# Fitting a minibinder to an aromatic surface of Skt5p

A surface of aromatic rings bordered by charges poses a double problem: a binder must cover the rings without stranding the charged groups away from water. The largely helical site considered here, on Skt5p from Rhizophagus irregularis, was of this kind.

Target sequence: MGTEFSKTNIPDRDTDTINTKNCLYCNKPFEELWCKKCINSFEKSTENGDQEAMFNLANCYKNGKGTEKNLIKALHWFEKAAEKDHIDAMFNSAVCYRNGEGTEKNFEKAFHWYHKAA

Starting binder sequence: MSEEEEVAEKLMRMAKSGRFSPEHFKDFVNLYLELNDDVDIEEFFKALAKGADEYLDDKKKKPIKAALKEIKREQKERRRRRRR

Predicted complex (target, then binder):
Amino acid sequence: MGTEFSKTNIPDRDTDTINTKNCLYCNKPFEELWCKKCINSFEKSTENGDQEAMFNLANCYKNGKGTEKNLIKALHWFEKAAEKDHIDAMFNSAVCYRNGEGTEKNFEKAFHWYHKAA
Amino acid sequence: MSEEEEVAEKLMRMAKSGRFSPEHFKDFVNLYLELNDDVDIEEFFKALAKGADEYLDDKKKKPIKAALKEIKREQKERRRRRRR
Repeated sequence: MGTEFSKTNIPDRDTDTINTKNCLYCNKPFEELWCKKCINSFEKSTENGDQEAMFNLANCYKNGKGTEKNLIKALHWFEKAAEKDHIDAMFNSAVCYRNGEGTEKNFEKAFHWYHKAA
Repeated sequence: MSEEEEVAEKLMRMAKSGRFSPEHFKDFVNLYLELNDDVDIEEFFKALAKGADEYLDDKKKKPIKAALKEIKREQKERRRRRRR
């Protein structure tokens, strides 16, 4: 009768991939310091449409965290997240277009993202 | 409703929600007016004041209306500088 005891010991295991508070590789909060493995993990998650991963990846490129600073890539990922209704990404995209960060200034696109966030 | 009234409503919903910072609010207003230089500034800010009365409680109305008055002054000056 050991098989039923084994089946009752298969609890819901949701802790190995869902904890977004700390990076699985460097064990640091996502808001503080990110390593190259964190970035690779975000890049994989973006393939699944994870807008929070897109937003985090954008911030890595914006601030040069775990990668070289690249405002063009930062805006690309901010807009990808914004297209999936990520509100903070909409604000960041609007600011990029208003200030010409990673793009030439484009007040119509800046207005678009503010209007959509509202 | 007119496009100006629709934009005014969205701005007031933003102010009511607290989701936008004051700088985001100002940027949205400025961008709209920059993109629509044929909009009558007096009528647009009248619509914004109407939206504040309709969507905001009394504690929020006064500071928002004061901010709108200042933004209006700045925008009239910016349009005067562009008309040379």

Nothing was tested at the bench: all structures and effects on binding were computed.

The binder had 84 residues, and every higher-numbered residue named below belongs to the target. Its second helix lay across target Phe91, Phe107, Phe111 and Tyr114, near the charges of Asp88, Arg98 and Glu108. Its first helix and the following loop reached Ile87, His115, Ala117 and Ala118. Each mutant was made from, and compared with, the best design so far, called the incumbent.

## M14S, H24R and L31V

Together, M14S, H24R and L31V were predicted to strengthen binding. In helix 2, His24 had rested against target Phe91 and Tyr114. Arg24 kept the Phe91 contact and formed a salt bridge to Asp88, a pairing suited to its long, positively charged side chain. Val31 retained the leucine's contacts with Phe107, Ala110, Phe111 and Tyr114 and added Arg98. In helix 1, Ser14 touched Ala118 as methionine had.

Elsewhere, binder Phe20 gained contact with Tyr114, while Lys10 lost its hydrogen bond to the His115 backbone. The salt bridge was a plausible source of the gain, though it was not isolated. All three substitutions were carried forward.

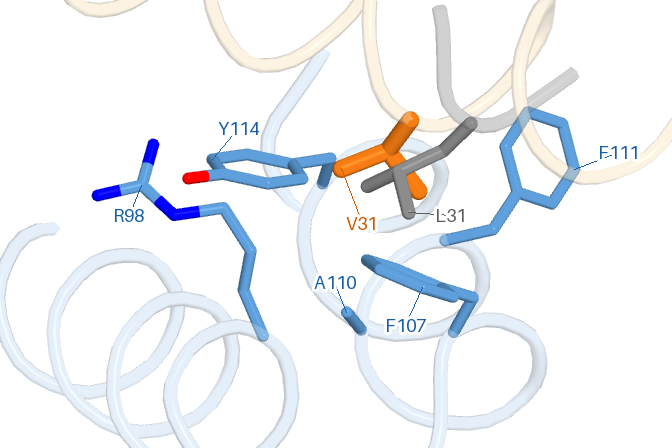
L31V beside target Arg98, Phe107, Ala110, Phe111 and Tyr114, with the old side chain gray, the new one orange and target residues blue. The close-ups each come from a single predicted structure, whose polar contacts are dashed; only those that persist from model to model count as bonds in the text.

## F20M and D27G

The calculation favored F20M with D27G. In the loop, Met20 stayed against target Phe91 and Ala118 but gave up the phenylalanine's contacts with Tyr114 and Ala117. In helix 2, Gly27 only grazed Arg98 and Tyr114, forfeiting the aspartate's salt bridge to Arg98. Binder Phe28, however, now reached Ala118. Trimming its neighbors may have let that ring settle more fully, but the contacts did not clearly explain the gain. This mutant became the incumbent.

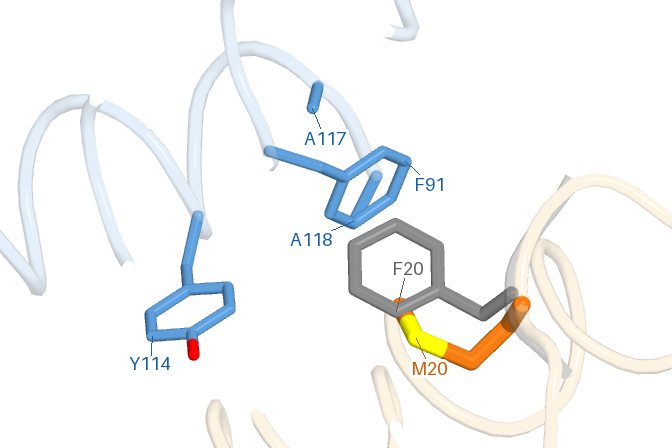
F20M beside target Phe91, Tyr114, Ala117 and Ala118.

## R24Y, E34Q and L35M

Predicted binding was far weaker with R24Y, E34Q and L35M, all in helix 2. Tyr24 still met target Phe91, but a neutral ring could not form the salt bridge to Asp88. Gln34 remained on Phe107, and Met35 kept the leucine's contacts with Phe107, Glu108 and Phe111. The missing ion pair was the most visible cost, although the other substitutions may have contributed. The incumbent stayed.

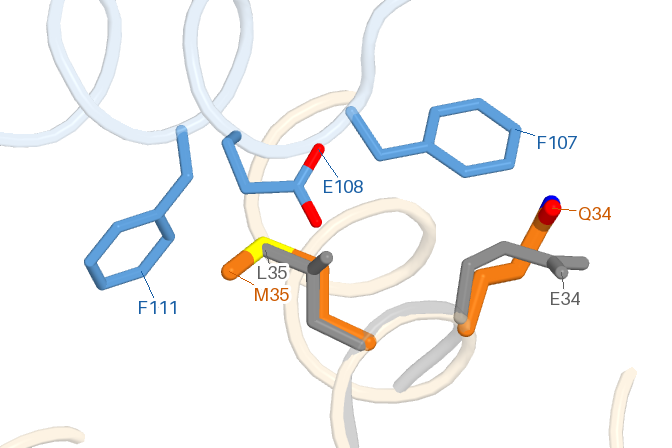
L35M and E34Q beside target Phe107, Glu108 and Phe111.

## S14A, R24Q and G27D

The mutant carrying S14A, R24Q and G27D ranked lower and was discarded. Ala14 touched target Ala118 as serine had. Gln24 kept Phe91 but lost the salt bridge to Asp88, while Asp27 restored the bridge to Arg98 and hydrogen-bonded to Tyr114. One ion pair had been traded for another, and the result suggested that they were not interchangeable.

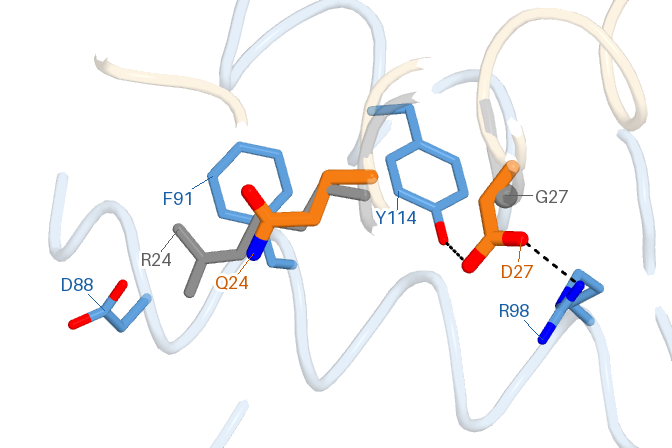
R24Q and G27D beside target Asp88, Phe91, Arg98 and Tyr114.

## F28K and E34V

F28K and E34V were strongly disfavored by the calculation, and neither was kept. The mutant could not be placed reliably on the target, so its contacts were unknown. In the incumbent, Phe28 lay mid-helix against target Phe111, Tyr114, His115 and Ala118, and Glu34 lay against Phe107. Lysine would have brought a charge into an aromatic cluster without the flat face that suits such neighbors, a likely but unisolated cause.

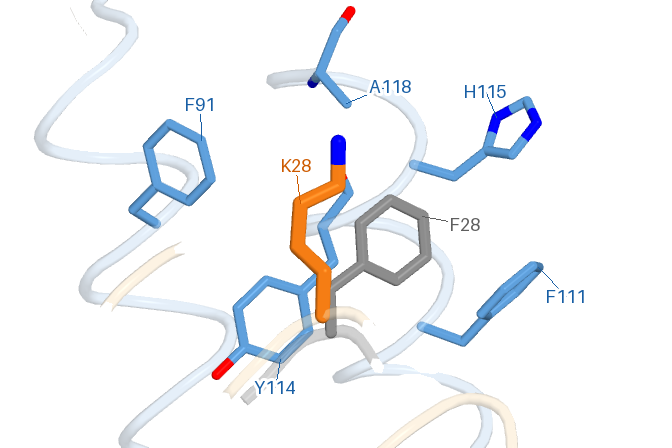
F28K, with the mutant laid onto the earlier design's pose, beside target Phe91, Phe111, Tyr114, His115 and Ala118.

## K10R, F28L and V31I

Combining K10R, F28L and V31I was predicted to diminish binding greatly, and the incumbent stood. No dependable binding arrangement emerged. Lys10 had touched target His115 and Ala118, while Phe28 and Val31 had shared Phe111 and Tyr114. Leucine preserved hydrophobicity at position 28 but removed the ring, and isoleucine added bulk at 31. Either could have disturbed the central packing, and the effect of Arg10 could not be read separately.

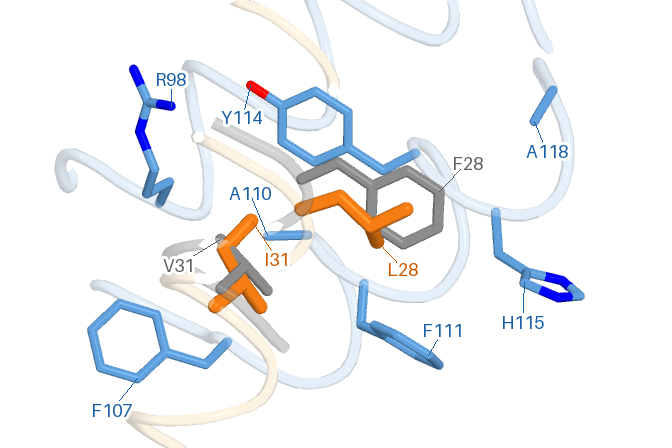
V31I and F28L beside target Arg98, Phe107, Ala110, Phe111, Tyr114, His115 and Ala118.

## R24A and G27M

The pair R24A and G27M ranked far lower and was rejected. Its position on the target was uncertain. Alanine could not reproduce the salt bridge from Arg24 to target Asp88 and offered little surface to Phe91. Methionine added a long side chain where glycine had scarcely met Arg98 and Tyr114, so crowding was also possible.

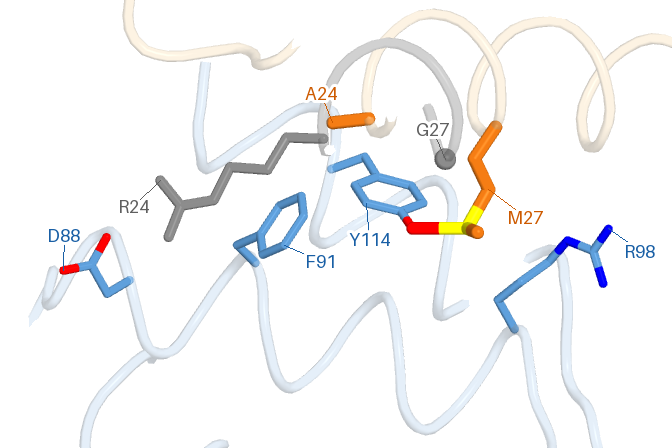
R24A and G27M beside target Asp88, Phe91, Arg98 and Tyr114.

## S14D and E34L

With S14D and E34L, predicted binding was much weaker, so both were dropped. Asp14 still touched target Ala118 and Leu34 still touched Phe107, but binder Arg19 lost a hydrogen bond to the Ala118 backbone. A carboxylate may have been poorly accommodated beside that nonpolar residue, though the contacts did not account well for so large a decline.

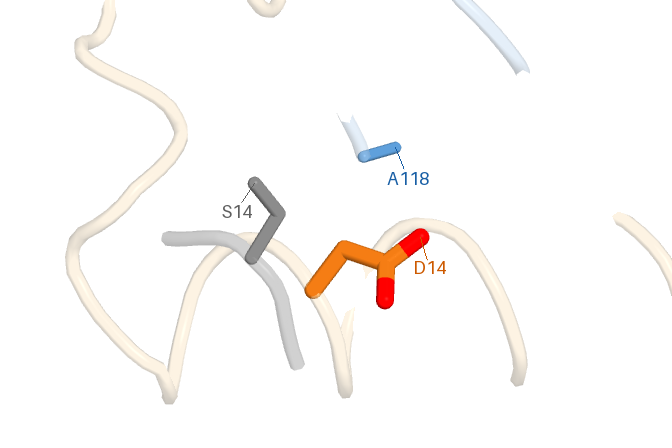
S14D beside target Ala118.

## K10R, S21N and N30D

K10R, S21N and N30D were predicted to boost binding. Arg10 kept the lysine's packing against target His115 and Ala118 and added hydrogen bonds to both the backbone and side chain of His115. Its broad guanidinium group can donate in several directions, which suited these adjacent partners. Position 21 in the loop and position 30 in helix 2 made no lasting target contact before or after. Arg10 was therefore the likeliest contributor, and all three passed into the new incumbent.

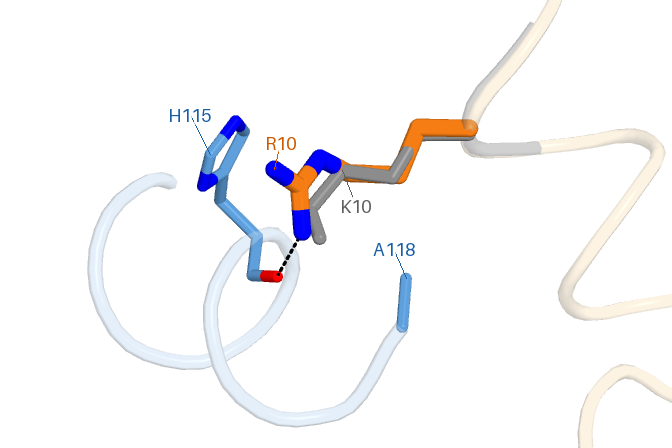
K10R beside target His115 and Ala118.

## L11I, E23R and E42D

The calculation disfavored L11I, E23R and E42D, and they were set aside. These positions, in helices 1, 2 and 3 respectively, had no persistent contact with the target in either design. Changes in the binder's own packing or charge might have mattered, but the interface offered no explanation.

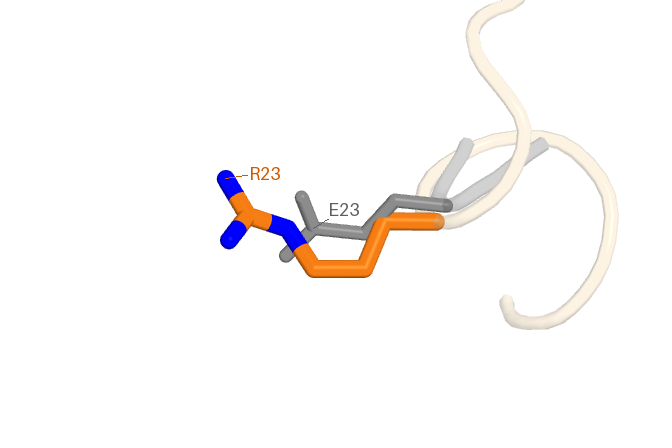
E23R, with no target residue close enough to be drawn.

## E3L and A15R

A mutant with E3L and A15R in helix 1 ranked lower than the incumbent and was not retained. Neither position engaged the target steadily, before or after. Both substitutions made the binder more positive, but the contacts left the decline unexplained.

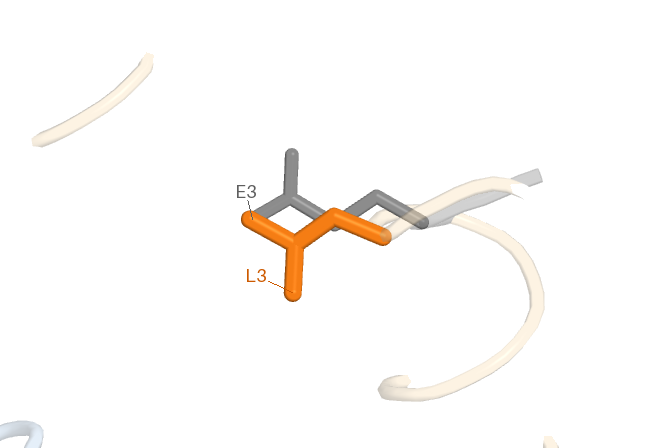
E3L, with no target residue close enough to be drawn.

## R10K and M20F

The reversions R10K and M20F were predicted to weaken binding. Lys10 stayed against target His115 and Ala118 but lost the arginine's hydrogen bonds. Phe20 touched Phe91 and Ala118 as methionine had. Binder Arg19 gained contact with Phe91, while Phe28 lost Ala118, consistent with a ring at position 20 competing for that space. The two effects could not be separated, and the incumbent kept Arg10 and Met20.

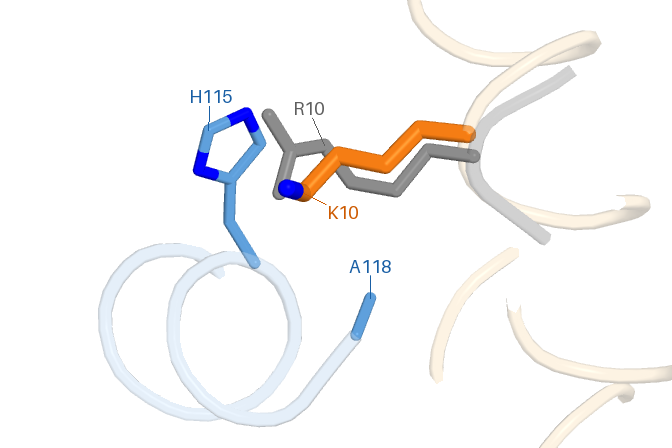
R10K beside target His115 and Ala118.

## R24H, F28I and L35M

Predicted binding fell sharply with R24H, F28I and L35M, and none was adopted. The calculation found no trustworthy placement for this mutant. Histidine, shorter and mostly neutral, was a poor substitute for arginine opposite target Asp88. Isoleucine lacked the ring that had met Phe111 and Tyr114, and methionine replaced a branched side chain at Phe107 with a more flexible one. Any of these could have contributed.

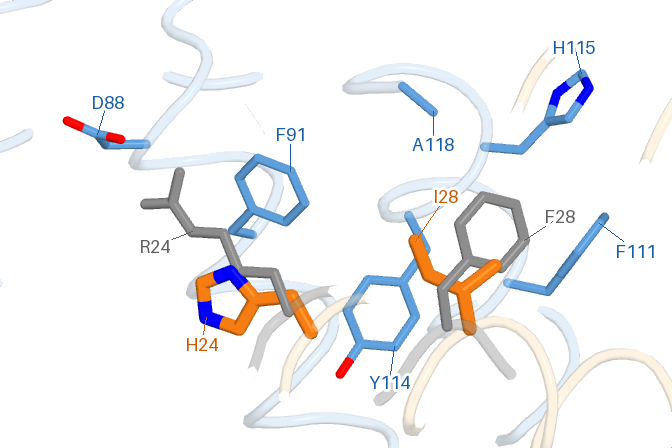
F28I and R24H beside target Asp88, Phe91, Phe111, Tyr114, His115 and Ala118.

## P63K and K65L

P63K and K65L left predicted binding essentially unchanged. Both lay in helix 4 and had no sustained contact with the target in either form, which fitted the neutral result. The incumbent was retained.

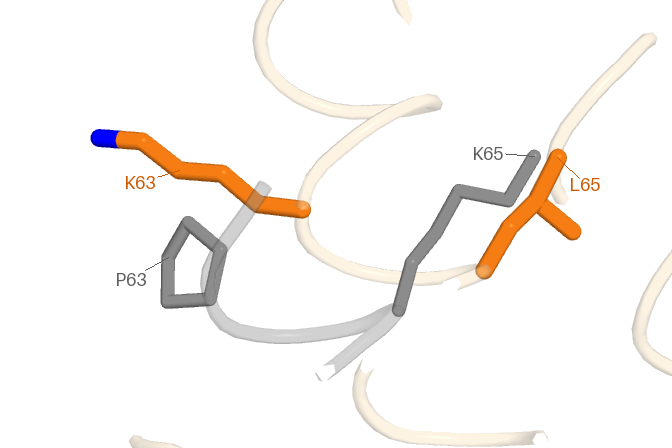
P63K and K65L, with no target residue close enough to be drawn.

## R10A, R19M and L35M

The set R10A, R19M and L35M ranked far lower and was discarded. Ala10 only brushed target His115 and Ala118, with none of the arginine's hydrogen bonds. Met19 remained against Ile87, and Met35 against Phe107, Glu108 and Phe111. The loss at position 10 was the clearest change, but L35M had now appeared repeatedly in strongly disfavored mutants and could not be assumed harmless.

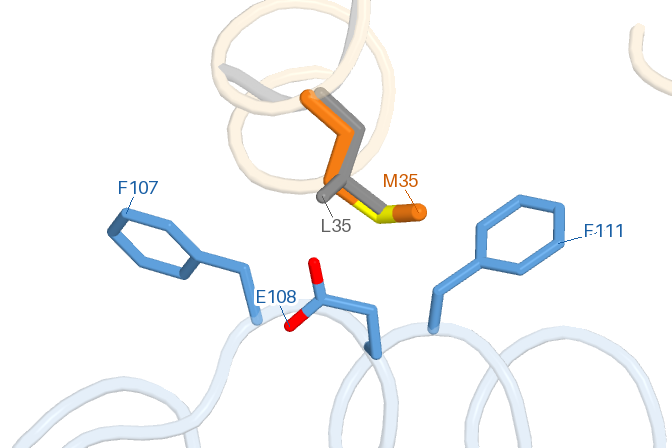
L35M beside target Phe107, Glu108 and Phe111.

## R24F, F28L and Y32F

R24F, F28L and Y32F were predicted to weaken binding severely. Phe24 spread across target Phe91, Tyr114, Ala117 and Ala118 but gave up the Asp88 salt bridge. Leu28 held Phe111 and Tyr114 while losing His115 and Ala118, and Phe32 met Phe111 as tyrosine had. Binder Arg10 also lost its hydrogen bond to the His115 backbone and its Ala118 contact, and Met20 left Phe91. A new ring at 24 apparently did not compensate for these losses, and the incumbent remained.

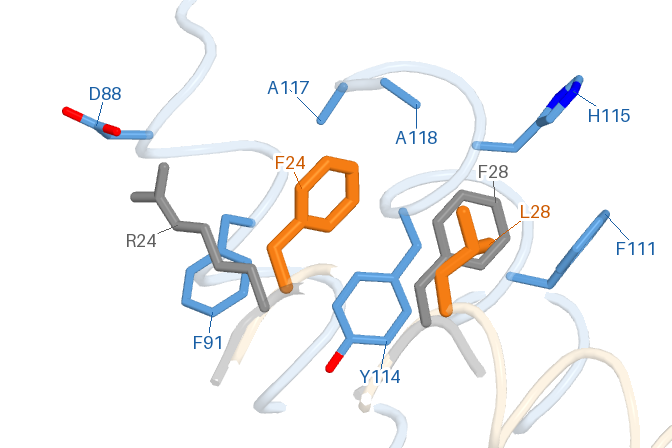
F28L and R24F beside target Asp88, Phe91, Phe111, Tyr114, His115, Ala117 and Ala118.

## S14V, F28L and E34D

The calculation strongly disfavored S14V, F28L and E34D, which were not kept. The binder shifted on the target. Val14 moved from Ala118 to Phe111 and His115, while Leu28 left His115 and Ala118 for Phe107 and Ala110, retaining Phe111 and Tyr114. Asp34 exchanged the Phe107 contact for a salt bridge to target Lys105.

Binder Val7 reached Phe107, and Arg10 abandoned His115 to lie against Phe111 and pair with Glu108. The new salt bridges evidently did not repay the loss of the earlier fit.

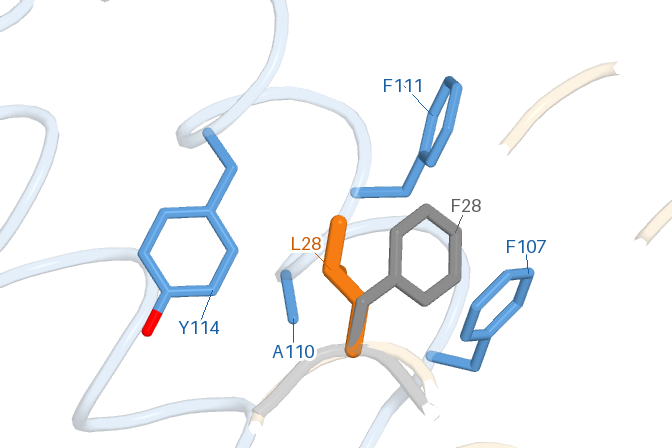
F28L, with the old binder laid onto the new pose, beside target Phe107, Ala110, Phe111 and Tyr114.

## The resulting design

The best design carried K10R, M14S, F20M, S21N, H24R, D27G, N30D and L31V. It ranked far higher than the starting binder, and its interface was predicted with confidence.

Final binder sequence: MSEEEEVAERLMRSAKSGRMNPERFKGFVDVYLELNDDVDIEEFFKALAKGADEYLDDKKKKPIKAALKEIKREQKERRRRRRR

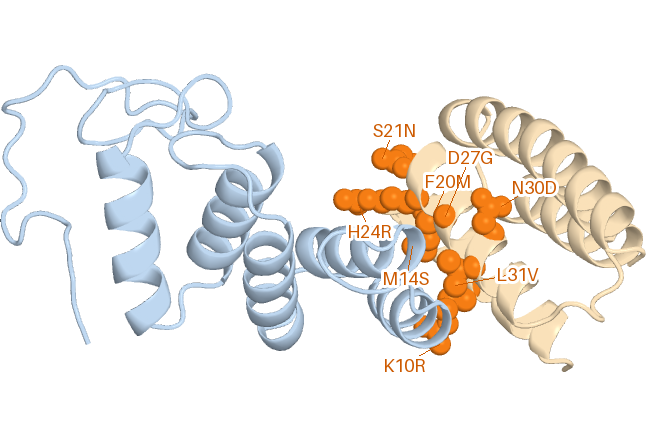
The whole final complex, with the target pale blue, the binder pale orange and side chains that differ from the start as orange spheres.

## What the target wants from a binder

The predictions favored a hydrophobic center on helix 2: an aromatic Phe28 against target Phe111, Tyr114, His115 and Ala118, a compact Val31 among Phe107, Ala110, Phe111 and Tyr114, and Leu35 over Phe107 and Phe111. Binder Tyr32 and Glu34 bordered this patch. At the edges, they favored arginine at 24 to pair with Asp88 and at 10 to hydrogen-bond with His115. Small Ser14 and flexible Met20 lay against Ala118, Arg19 covered Ile87, and glycine at 27 was compatible with a better ranking despite the lost bridge to Arg98.

The predictions argued against replacing Phe28, Arg24 or Glu34, shortening Arg10, and placing methionine at 35 or aspartate at 14. Because substitutions always came in groups, these were patterns rather than individual proofs, most often repeated at positions 24 and 28. Changes away from the interface offered no predicted benefit on their own, and extra salt bridges did not rescue mutants that lost the favored contacts.